# Tuning a minibinder against a Hint domain-containing protein

The starting design is a 70-residue minibinder that meets its target, a Hint domain-containing protein from Nioella, with three strands, a helix and several loops.

Target sequence: MPATTANLSGVVINEIGFDPSGVSQDLNGDGVGNSSDEFIELYNNSGSPVDISGWEIWESGVLRHTVPGGTTIPAGGYYVSVDSAAGTTNPIQNVNGSDADYSDSAYGLADNDYIFLYDPNNNEFVVFAGDTALPASITAGIGLLTSAHPGATQVGPTEDGVASSAGNSVGRDTDGDTTWLNSTPTIGDVNCFAAGTLITTPDGECAVEGLKIGDRVLIADGTAVHVKWIGRQTVSTRFGPAERLMPVRFAAGSLGDGLPHADLTVTADHGMLVDGVICHAGALVNGTTIRCVPLSEMGETYTVYHIETEEHEIILANGAPAETFIDNVSRRAFDNFAEFEALYGDVPEMEELPYPRAMSARQVPGRIVAKLAGKAVA

Starting binder: MSGHHMTIYVDTPLGKLRDPEKIVRKAIREAGNVLRRINVDNYRTIRFFIVEDSDGDPVLQTQLRRRKKR

Folding the sequences together gives this model.
Amino acid sequence: MPATTANLSGVVINEIGFDPSGVSQDLNGDGVGNSSDEFIELYNNSGSPVDISGWEIWESGVLRHTVPGGTTIPAGGYYVSVDSAAGTTNPIQNVNGSDADYSDSAYGLADNDYIFLYDPNNNEFVVFAGDTALPASITAGIGLLTSAHPGATQVGPTEDGVASSAGNSVGRDTDGDTTWLNSTPTIGDVNCFAAGTLITTPDGECAVEGLKIGDRVLIADGTAVHVKWIGRQTVSTRFGPAERLMPVRFAAGSLGDGLPHADLTVTADHGMLVDGVICHAGALVNGTTIRCVPLSEMGETYTVYHIETEEHEIILANGAPAETFIDNVSRRAFDNFAEFEALYGDVPEMEELPYPRAMSARQVPGRIVAKLAGKAVA
Amino acid sequence: MSGHHMTIYVDTPLGKLRDPEKIVRKAIREAGNVLRRINVDNYRTIRFFIVEDSDGDPVLQTQLRRRKKR
């Protein structure tokens, strides 16, 4: 697809994470929250770094974010403005290797909204229209922008979005092109287990940090597959937003049928297979038996591991079905990625298992919510 | 037809759906709208699921997996 002409020095509005429920953070500060966040992602579709310091993101006629000083998007790089709703936390430095910051005031992202990105250096802006945004409302919103910034001019056409859904994003088909899709977000953290997690093998359970390349693990159907790679990441708890750093703990028995058989701690984006749906751990947080772990309990750092098998599989972690690595997230985030590159180089794309995926509480089927609520006291 | 797969899954027992024909017709229409707007060659996976949301309402989930560019 051709590159969009709605760009500012090659920088485009590229992906918008919607949450129509409006709840995506720890509302009372008790370590309970949803992992799903509203966000606006920028992409630099030029061949050069672009200084976006002082650029503005407007939503429905309201200035929501001014990019901090010293912010440059490298060629082909990203910048993410994360919703600063009522649970505003510490400034963030990175979202999956991209520069990021919380918005200065809460987004209210819905299909009837429109978004401006404004470059103060050239006095130019681009416009994204939500699926049901009214032309008269957009015109009025531009009036507010041009009142704040006299002489500001729109570059390119108004981008025409598609209908949103909770936990999905509205993003471009190819970064920087003219096509918008409602699909799984392209921003996410790696799927990891905390150190000490017990992985089922043909010879019994093995701590995840003790697995080696070539070891066998059991998958959900009872057959064995070989470990292709073990990714390791040491997470610092001193920087970044708490809700992105907090792991999720499943109390023993919290998933039903006595599982997990011991408390299970995973990163918030780790997929757990429950009744035919891959549910992100953060989407299952209920404030009782499934909780975010406060960062004060994790120390200054903690170590997490991911297990890669040749194909996307369901393995057993403390007996509970959990997914292995799926290559829709980058291996470059792991401390030992150089090992992967040396062993394997470029590898074929993985085939994702054909399960629906619940990435936010809204996307978790009501039958699963009810089932886990009934087992919350066990 | 390298890399194109399209599958529609129903992840709810059909006997519990109120008016399953209407739900399936709506899902097919919505899936058709997605297919009309995309370049299918950009995707190694195109899957549609009829699932329930947290309120128990049937919805179409679209799962698109881009070929490696990101």
């Amino acid at each position: 697809m051709p590159a969009t002409t709605a760009n500012l020095s090659g920088v485009v509005i590229n992906e918008i994470g919607f949450d129509p429920s409006g709840v995506s953070q720890d509302l009372n500060g008790d370590g309970v929250g949803n992992s799903s966040d509203e966000f606006i992602e920028l992409y630099n579709n030029s061949g050069s770094p672009v200084d976006i310091s002082g650029w503005e993101i407007w939503e429905s006629g309201v200035l929501r974010h001014t990019v901090p000083g010293g912010t440059t998007i490298p060629a082909g790089g990203y910048y993410v403005s994360v919703d600063s709703a009522a649970g505003t936390t510490n400034p963030i430095q990175n979202v999956n290797g991209s520069d990021a910051d919380y918005s200065d005031s809460a987004y209210g992202l819905a299909d009837n909204d429109y978004i401006f990105l404004y470059d103060p250096n050239n006095n130019e802006f681009v416009v994204f229209a939500g699926d049901t945004a009214l032309p008269a409302s957009i015109t009025a919103g531009i009036g507010l922008l041009t009142s704040a910034h006299p002489g500001a001019t729109q570059v390119g056409p108004t981008e025409d979005g598609v209908a949103s859904s909770a936990g999905n994003s509205v993003g471009r088909d190819t970064d920087g092109d003219t096509t918008w899709l409602n699909s799984t977000p392209t921003i996410g953290d790696v799927n990891c287990f905390a150190a000490g997690t017990l992985i089922t093998t043909p010879d019994g359970e093995c701590a995840v940090e003790g697995l080696k390349i070539g070891d066998r693990v059991l998958i959900a159907d009872g057959t064995a597959v070989h470990v292709k790679w073990i990714g390791r990441q040491t997470v610092s708890t001193r920087f970044g937003p708490a809700e992105r750093l907090m792991p999720v703990r499943f109390a023993a028995g919290s998933l039903g049928d006595g599982l997990p058989h011991a408390d299970l701690t995973v990163t918030a984006d780790h997929g757990m297979l429950v009744d035919g749906v891959i549910c992100h751990a953060g989407a299952l947080v209920n404030g009782t038996t499934i909780r975010c772990v406060p960062l004060s309990e994790m120390g200054e750092t903690y170590t997490v591991y991911h297990i890669e098998t040749e194909e996307h599989e369901i393995i057993l972690a403390n007996g509970a079905p959990a997914e292995t690595f799926i290559d829709n997230v980058s291996r470059r985030a792991f401390d030992n990625f150089a090992e992967f590159e040396a062993l394997y180089g470029d590898v074929p794309e993985m085939e994702e298992l054909p399960y629906p995926r619940a990435m936010s509480a809204r996307q978790v089927p009501g039958r699963i919510v009810a089932k886990l609520a009934g087992k919350a006291v066990a | 037809m390298s890399g194109h797969h399209m599958t529609i899954y129903v992840d709810t027992p059909l006997g519990k759906l109120r008016d399953p024909e209407k739900i399936v017709r709506k899902a097919i229409r919505e899936a058709g709208n997605v297919l009309r707007r995309i370049n299918v060659d950009n995707y190694r996976t195109i899957r549609f699921f009829i699932v329930e949301d947290s309120d128990g309402d049937p919805v179409l989930q679209t799962q698109l997996r881009r070929r490696k560019k990101r």

The binder's second and third strands lie along a proline-rich stretch of the target, mostly loop, running from acidic Glu349 to basic Arg367. Binder Ile38, Tyr43 and Arg66 meet another patch, around target Asp173 and Leu181. All structures and binding effects here come from computation, not measurement.

## 1. What happens when binder Glu52 changes to Asp?

The variant is predicted to bind far more weakly than the starting design. On the second strand, Glu52 rests against target Pro365 and Arg367 and hydrogen bonds to the backbone of Gly366 and Arg367. Asp keeps the charge but is one carbon shorter, and no reliable binding pose emerges, suggesting that reach matters here.

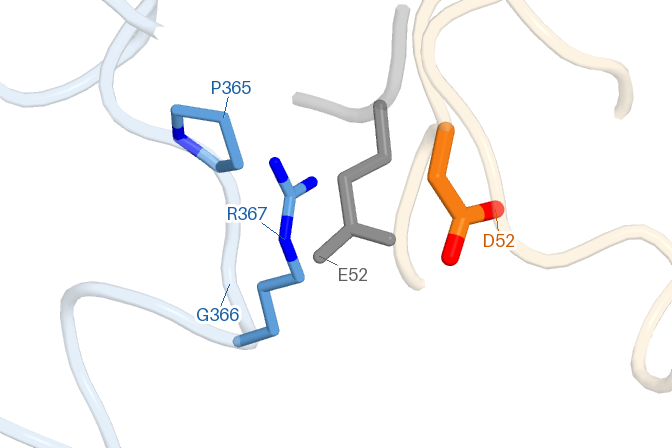
Binder Glu52 to Asp, overlaid on the earlier pose, with the old side chain in gray, the new one in orange, and target Pro365, Gly366 and Arg367 in blue. These views use one predicted model apiece and draw its polar contacts as dashes; a bond that most other predictions lack is treated as absent in the text.

## 2. What does Phe49 to Ala do?

This mutation is predicted to destabilize the complex severely. Phe49, also on the binder's second strand, lays its ring against target Pro354, Tyr355 and Pro356. Aromatic rings pair well with prolines, and a methyl group probably cannot cover that surface. The variant has no well-defined placement.

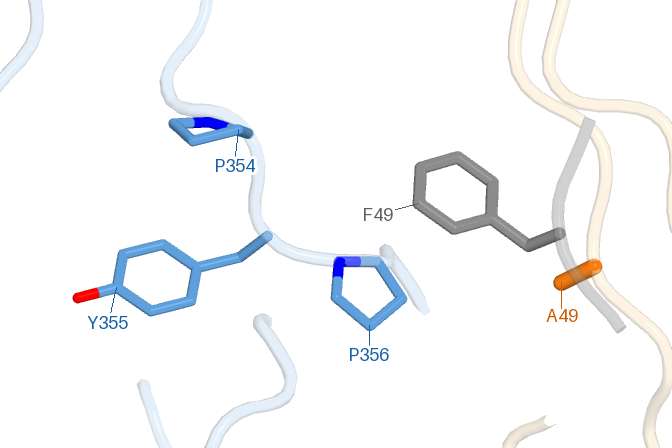
Binder Phe49 to Ala, with target Pro354, Tyr355 and Pro356.

## 3. How does Asp55 to Gln fare?

Much weaker binding is predicted. Asp55 sits in a binder loop and forms a salt bridge with target Arg362. With neutral Gln, the binder's position becomes uncertain, plausibly because that charge pairing is gone.

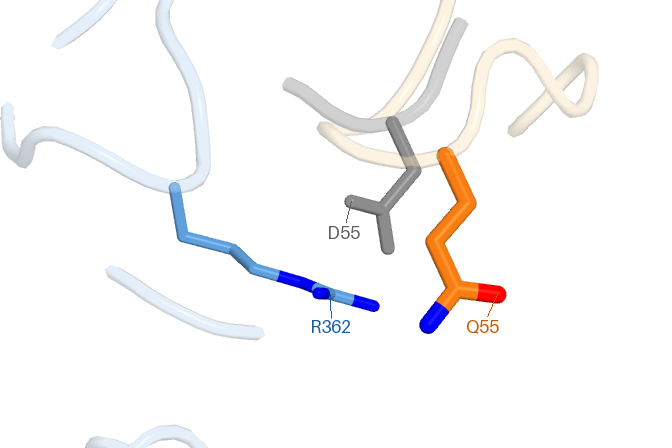
Binder Asp55 to Gln, overlaid on the earlier pose, beside target Arg362.

## 4. What follows from Arg47 to Lys?

The variant is predicted to bind much more weakly. From the binder's second strand, Arg47 forms a salt bridge with target Glu351, hydrogen bonds to the backbone of Glu352 and leans on Pro354. Lys is also positive, yet yields no trustworthy pose. Arginine's broad, flat tip may be needed to make these contacts together.

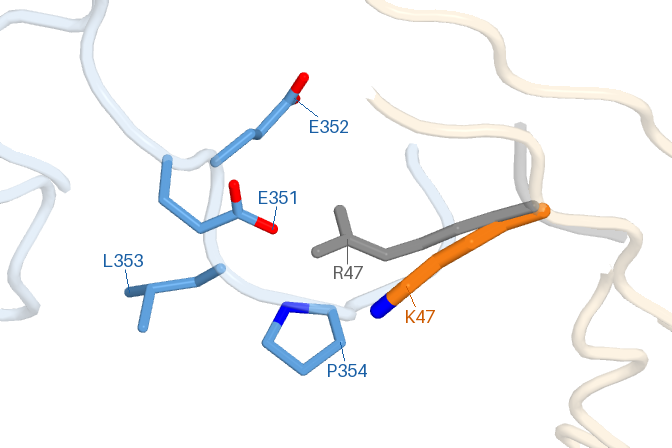
Binder Arg47 to Lys, overlaid on the earlier pose, with target Glu351 through Pro354.

## 5. What comes of Asp53 to Glu?

The complex is predicted to be far less stable. Asp53, on the binder's second strand, makes a backbone-to-backbone hydrogen bond with target Gly366. Glu could in principle do the same, so this contact does not explain why the variant lacks a dependable pose.

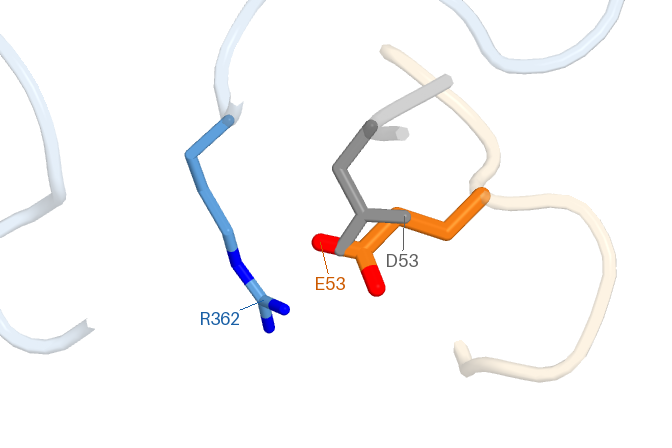
Binder Asp53 to Glu, overlaid on the earlier pose, near target Arg362.

## 6. Does Lys68 to Trp change binding?

Predicted binding is about the same, and the starting design remains the best design so far. In a loop near the binder's end, Lys68 hydrogen bonds to the backbone of target Val347 and rests against Glu349. Trp trades those contacts for packing against target Ser330. Both residues bond to target Glu349 through their own backbone, which may help the position tolerate the swap.

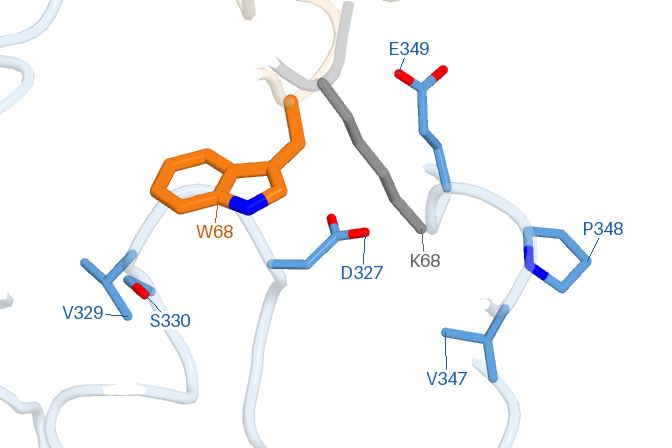
Binder Lys68 to Trp, with target residues including Ser330, Val347 and Glu349.

## 7. What is the effect of Ser54 to Phe?

Predicted stability hardly moves, and the mutation is not kept. Ser54, in a binder loop, makes backbone-to-backbone hydrogen bonds with target Arg362 and Val364. Phe bonds to the backbone of target Gly366 instead, still lies against Arg362 and adds contact with Val369. The new packing may be offset by losses elsewhere, including the salt bridge from binder Asp11 to target Arg367.

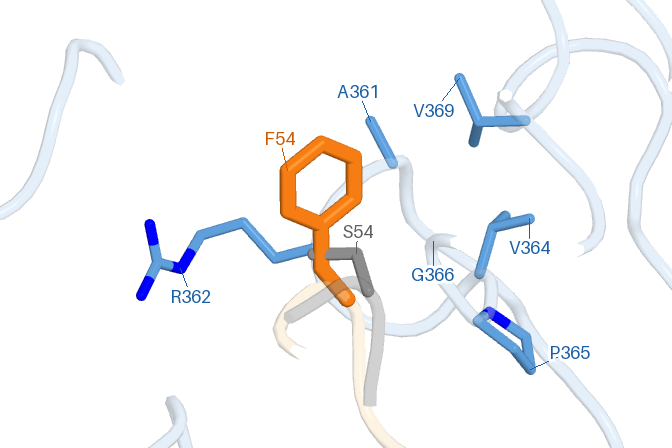
Binder Ser54 to Phe, with the old binder overlaid on the new pose, near target Arg362, Val364, Gly366 and Val369.

## 8. How does the complex respond to Gln61 to Trp?

The mutation is predicted to destabilize it. Gln61, on the binder's third strand, touches target Pro356 and hydrogen bonds to the backbone of Arg357. With Trp, the binder cannot be placed reliably. The bulky ring may be unable to reproduce the slim amide's fit.

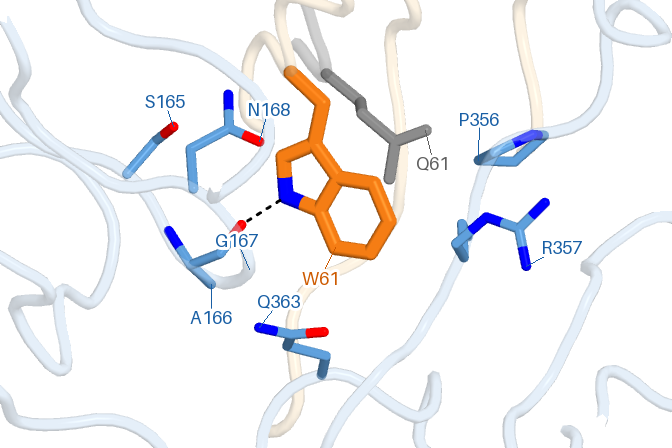
Binder Gln61 to Trp, with target residues including Asn168, Pro356 and Arg357.

## 9. What happens with Tyr43 to Lys?

This variant is predicted to bind far more weakly. Tyr43 reaches from a binder loop to hydrogen bond with target Asp173 and lie against both Asp173 and Leu181. Although Lys could pair with the aspartate, no clear pose results, suggesting that a positive charge cannot stand in for the ring and its hydroxyl.

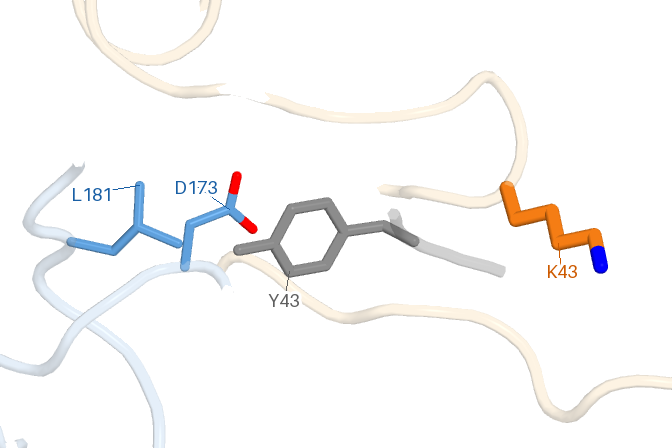
Binder Tyr43 to Lys, overlaid on the earlier pose, with target Asp173 and Leu181.

## 10. What does Arg37 to Ile do?

It leaves predicted binding essentially unchanged and is not carried forward. Arg37, on the binder's helix, rests against target Val162, whereas Ile only grazes target Asp173, Thr179 and Leu181. The original contact therefore seems to contribute little.

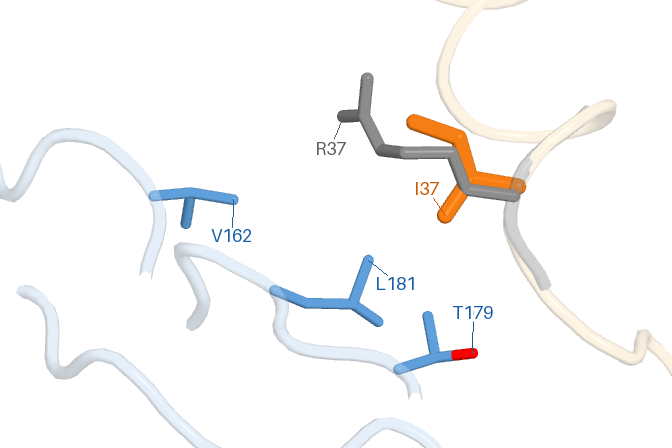
Binder Arg37 to Ile, with target Val162, Thr179 and Leu181.

## 11. How does Gln61 to Asp turn out?

A large loss of stability is predicted, with no settled pose. Asp is shorter than binder Gln61, is charged and has no side-chain hydrogen bond donor, so it probably cannot keep the contacts with target Pro356 and Arg357. Together with the Trp variant, this points to a preference for glutamine's size and neutral amide.

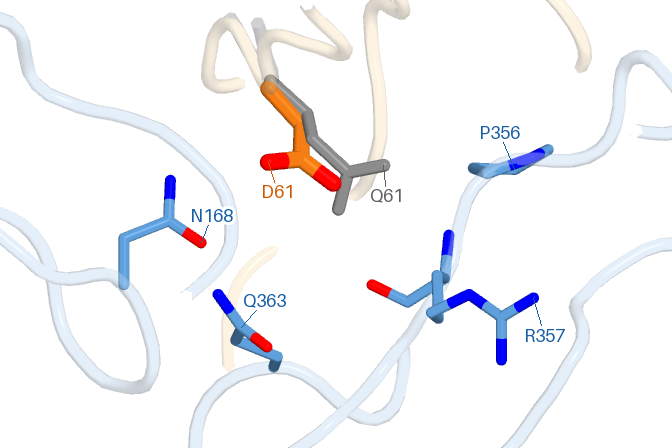
Binder Gln61 to Asp, overlaid on the earlier pose, with target Asn168, Pro356, Arg357 and Gln363.

## 12. What about Val51 to Arg?

The binder is predicted to hold on much more weakly. Val51, on its second strand, sits against target Pro356 along with binder Phe49 and Gln61. The Arg variant finds no convincing placement, perhaps because a long, charged side chain fits poorly at this compact nonpolar contact.

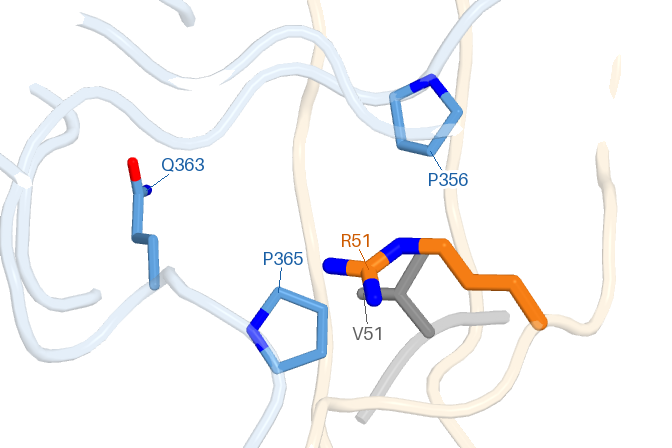
Binder Val51 to Arg, overlaid on the earlier pose, with target Pro356, Gln363 and Pro365.

## 13. Where does Tyr43 to His lead?

It is predicted to destabilize the complex greatly, and the pose becomes uncertain. His keeps a ring in this binder loop, but it is smaller and may not span target Asp173 and Leu181 as Tyr does. As with Lys, the result suggests that tyrosine's particular shape and hydroxyl matter.

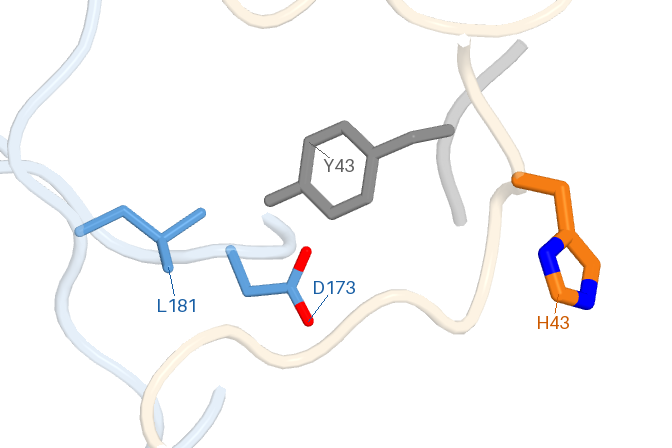
Binder Tyr43 to His, overlaid on the earlier pose, with target Asp173 and Leu181.

## 14. How does Met6 to Glu fare?

The variant is predicted to bind more tightly and becomes the best design so far. Met6, on the binder's first strand, has no consistent contact with the target. Glu lies against target Asn328 but also sits near Glu349, a like charge, so its own contacts do not readily explain the gain.

The benefit may come from an accompanying shift in pose, in which binder Thr7 and Tyr9 both gain hydrogen bonds to target Glu352. In exchange, binder Tyr9 leaves target Pro354, and binder Asp11 and Arg44 lose their salt bridges to target Arg367 and Asp327, respectively.

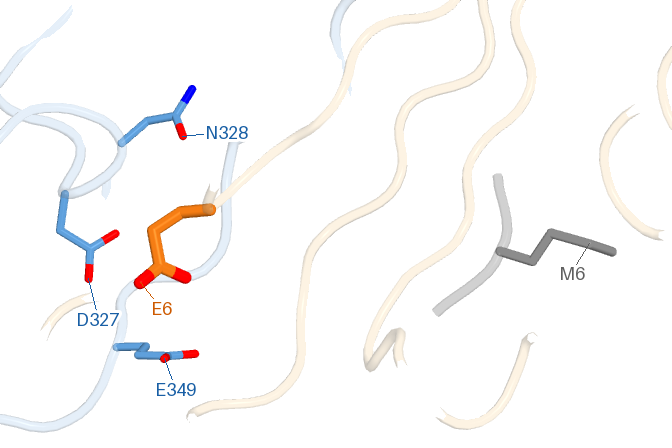
Binder Met6 to Glu, with the old binder overlaid on the new pose, near target Asp327, Asn328 and Glu349.

## 15. With Glu6 in place, what does His5 to Tyr do?

This mutation is predicted to stabilize the complex further, and it is kept. His5, on the binder's first strand, touches target Thr186, while Tyr lies against target Asp327 and Glu349. The pose shifts again: binder Ser2 gains a hydrogen bond to target Arg331, binder Ile8 meets target Ser183, and the backbone of binder Asn39 bonds to target Asp173.

Binder Arg44 and Thr45 lose their bonds to target Glu351, and binder Lys68 no longer rests on target Glu349. The larger ring's packing and the other new contacts appear to outweigh these losses.

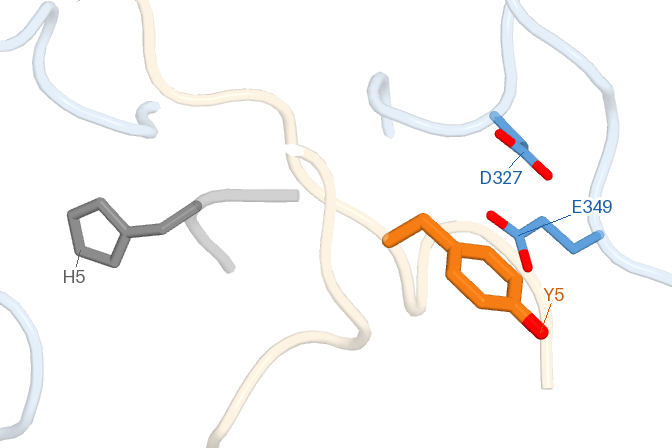
Binder His5 to Tyr, with the old binder overlaid on the new pose, beside target Asp327 and Glu349.

## What this target wants from a binder

The best design overall carries Met6 to Glu and His5 to Tyr. It is predicted to bind far more tightly than the starting design, with a confidently modelled interface.

Final binder: MSGHYETIYVDTPLGKLRDPEKIVRKAIREAGNVLRRINVDNYRTIRFFIVEDSDGDPVLQTQLRRRKKR

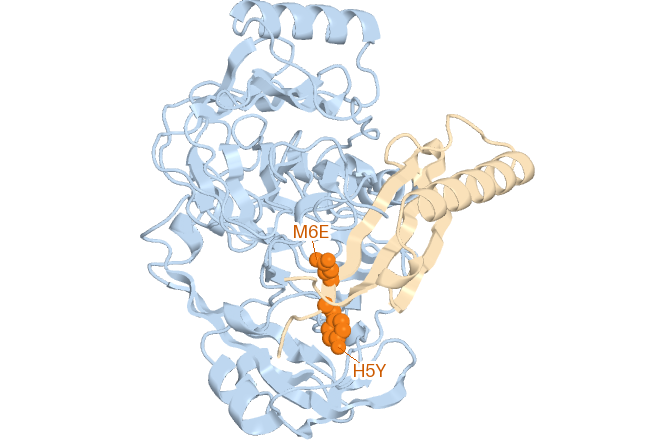
The final complex, with the target in pale blue, the binder in pale orange, and binder Tyr5 and Glu6 as orange spheres.

The predictions favor covering target Pro354 to Pro356 with an aromatic ring at binder position 49, a compact nonpolar side chain at 51 and a neutral amide at 61. On either side, they favor binder Arg47 against target Glu351 and binder Glu52 against target Pro365 to Arg367, while binder Tyr43 holds the patch at target Asp173. Binder Asp53 and Asp55 also look worth keeping, although the reason is unclear for Asp53, and the Asp55 salt bridge is absent from the final pose.

The changes to avoid are those that shrink, enlarge or alter the charge of these residues, and even swaps between similar side chains are predicted to be costly. Binder positions 37, 54 and 68 each accept a hydrophobic replacement without clear benefit. The predicted gains lie on the binder's first strand, where Tyr5 and Glu6 go with a pose that engages target Asp327, Glu349 and Glu352 while preserving the packing against the prolines.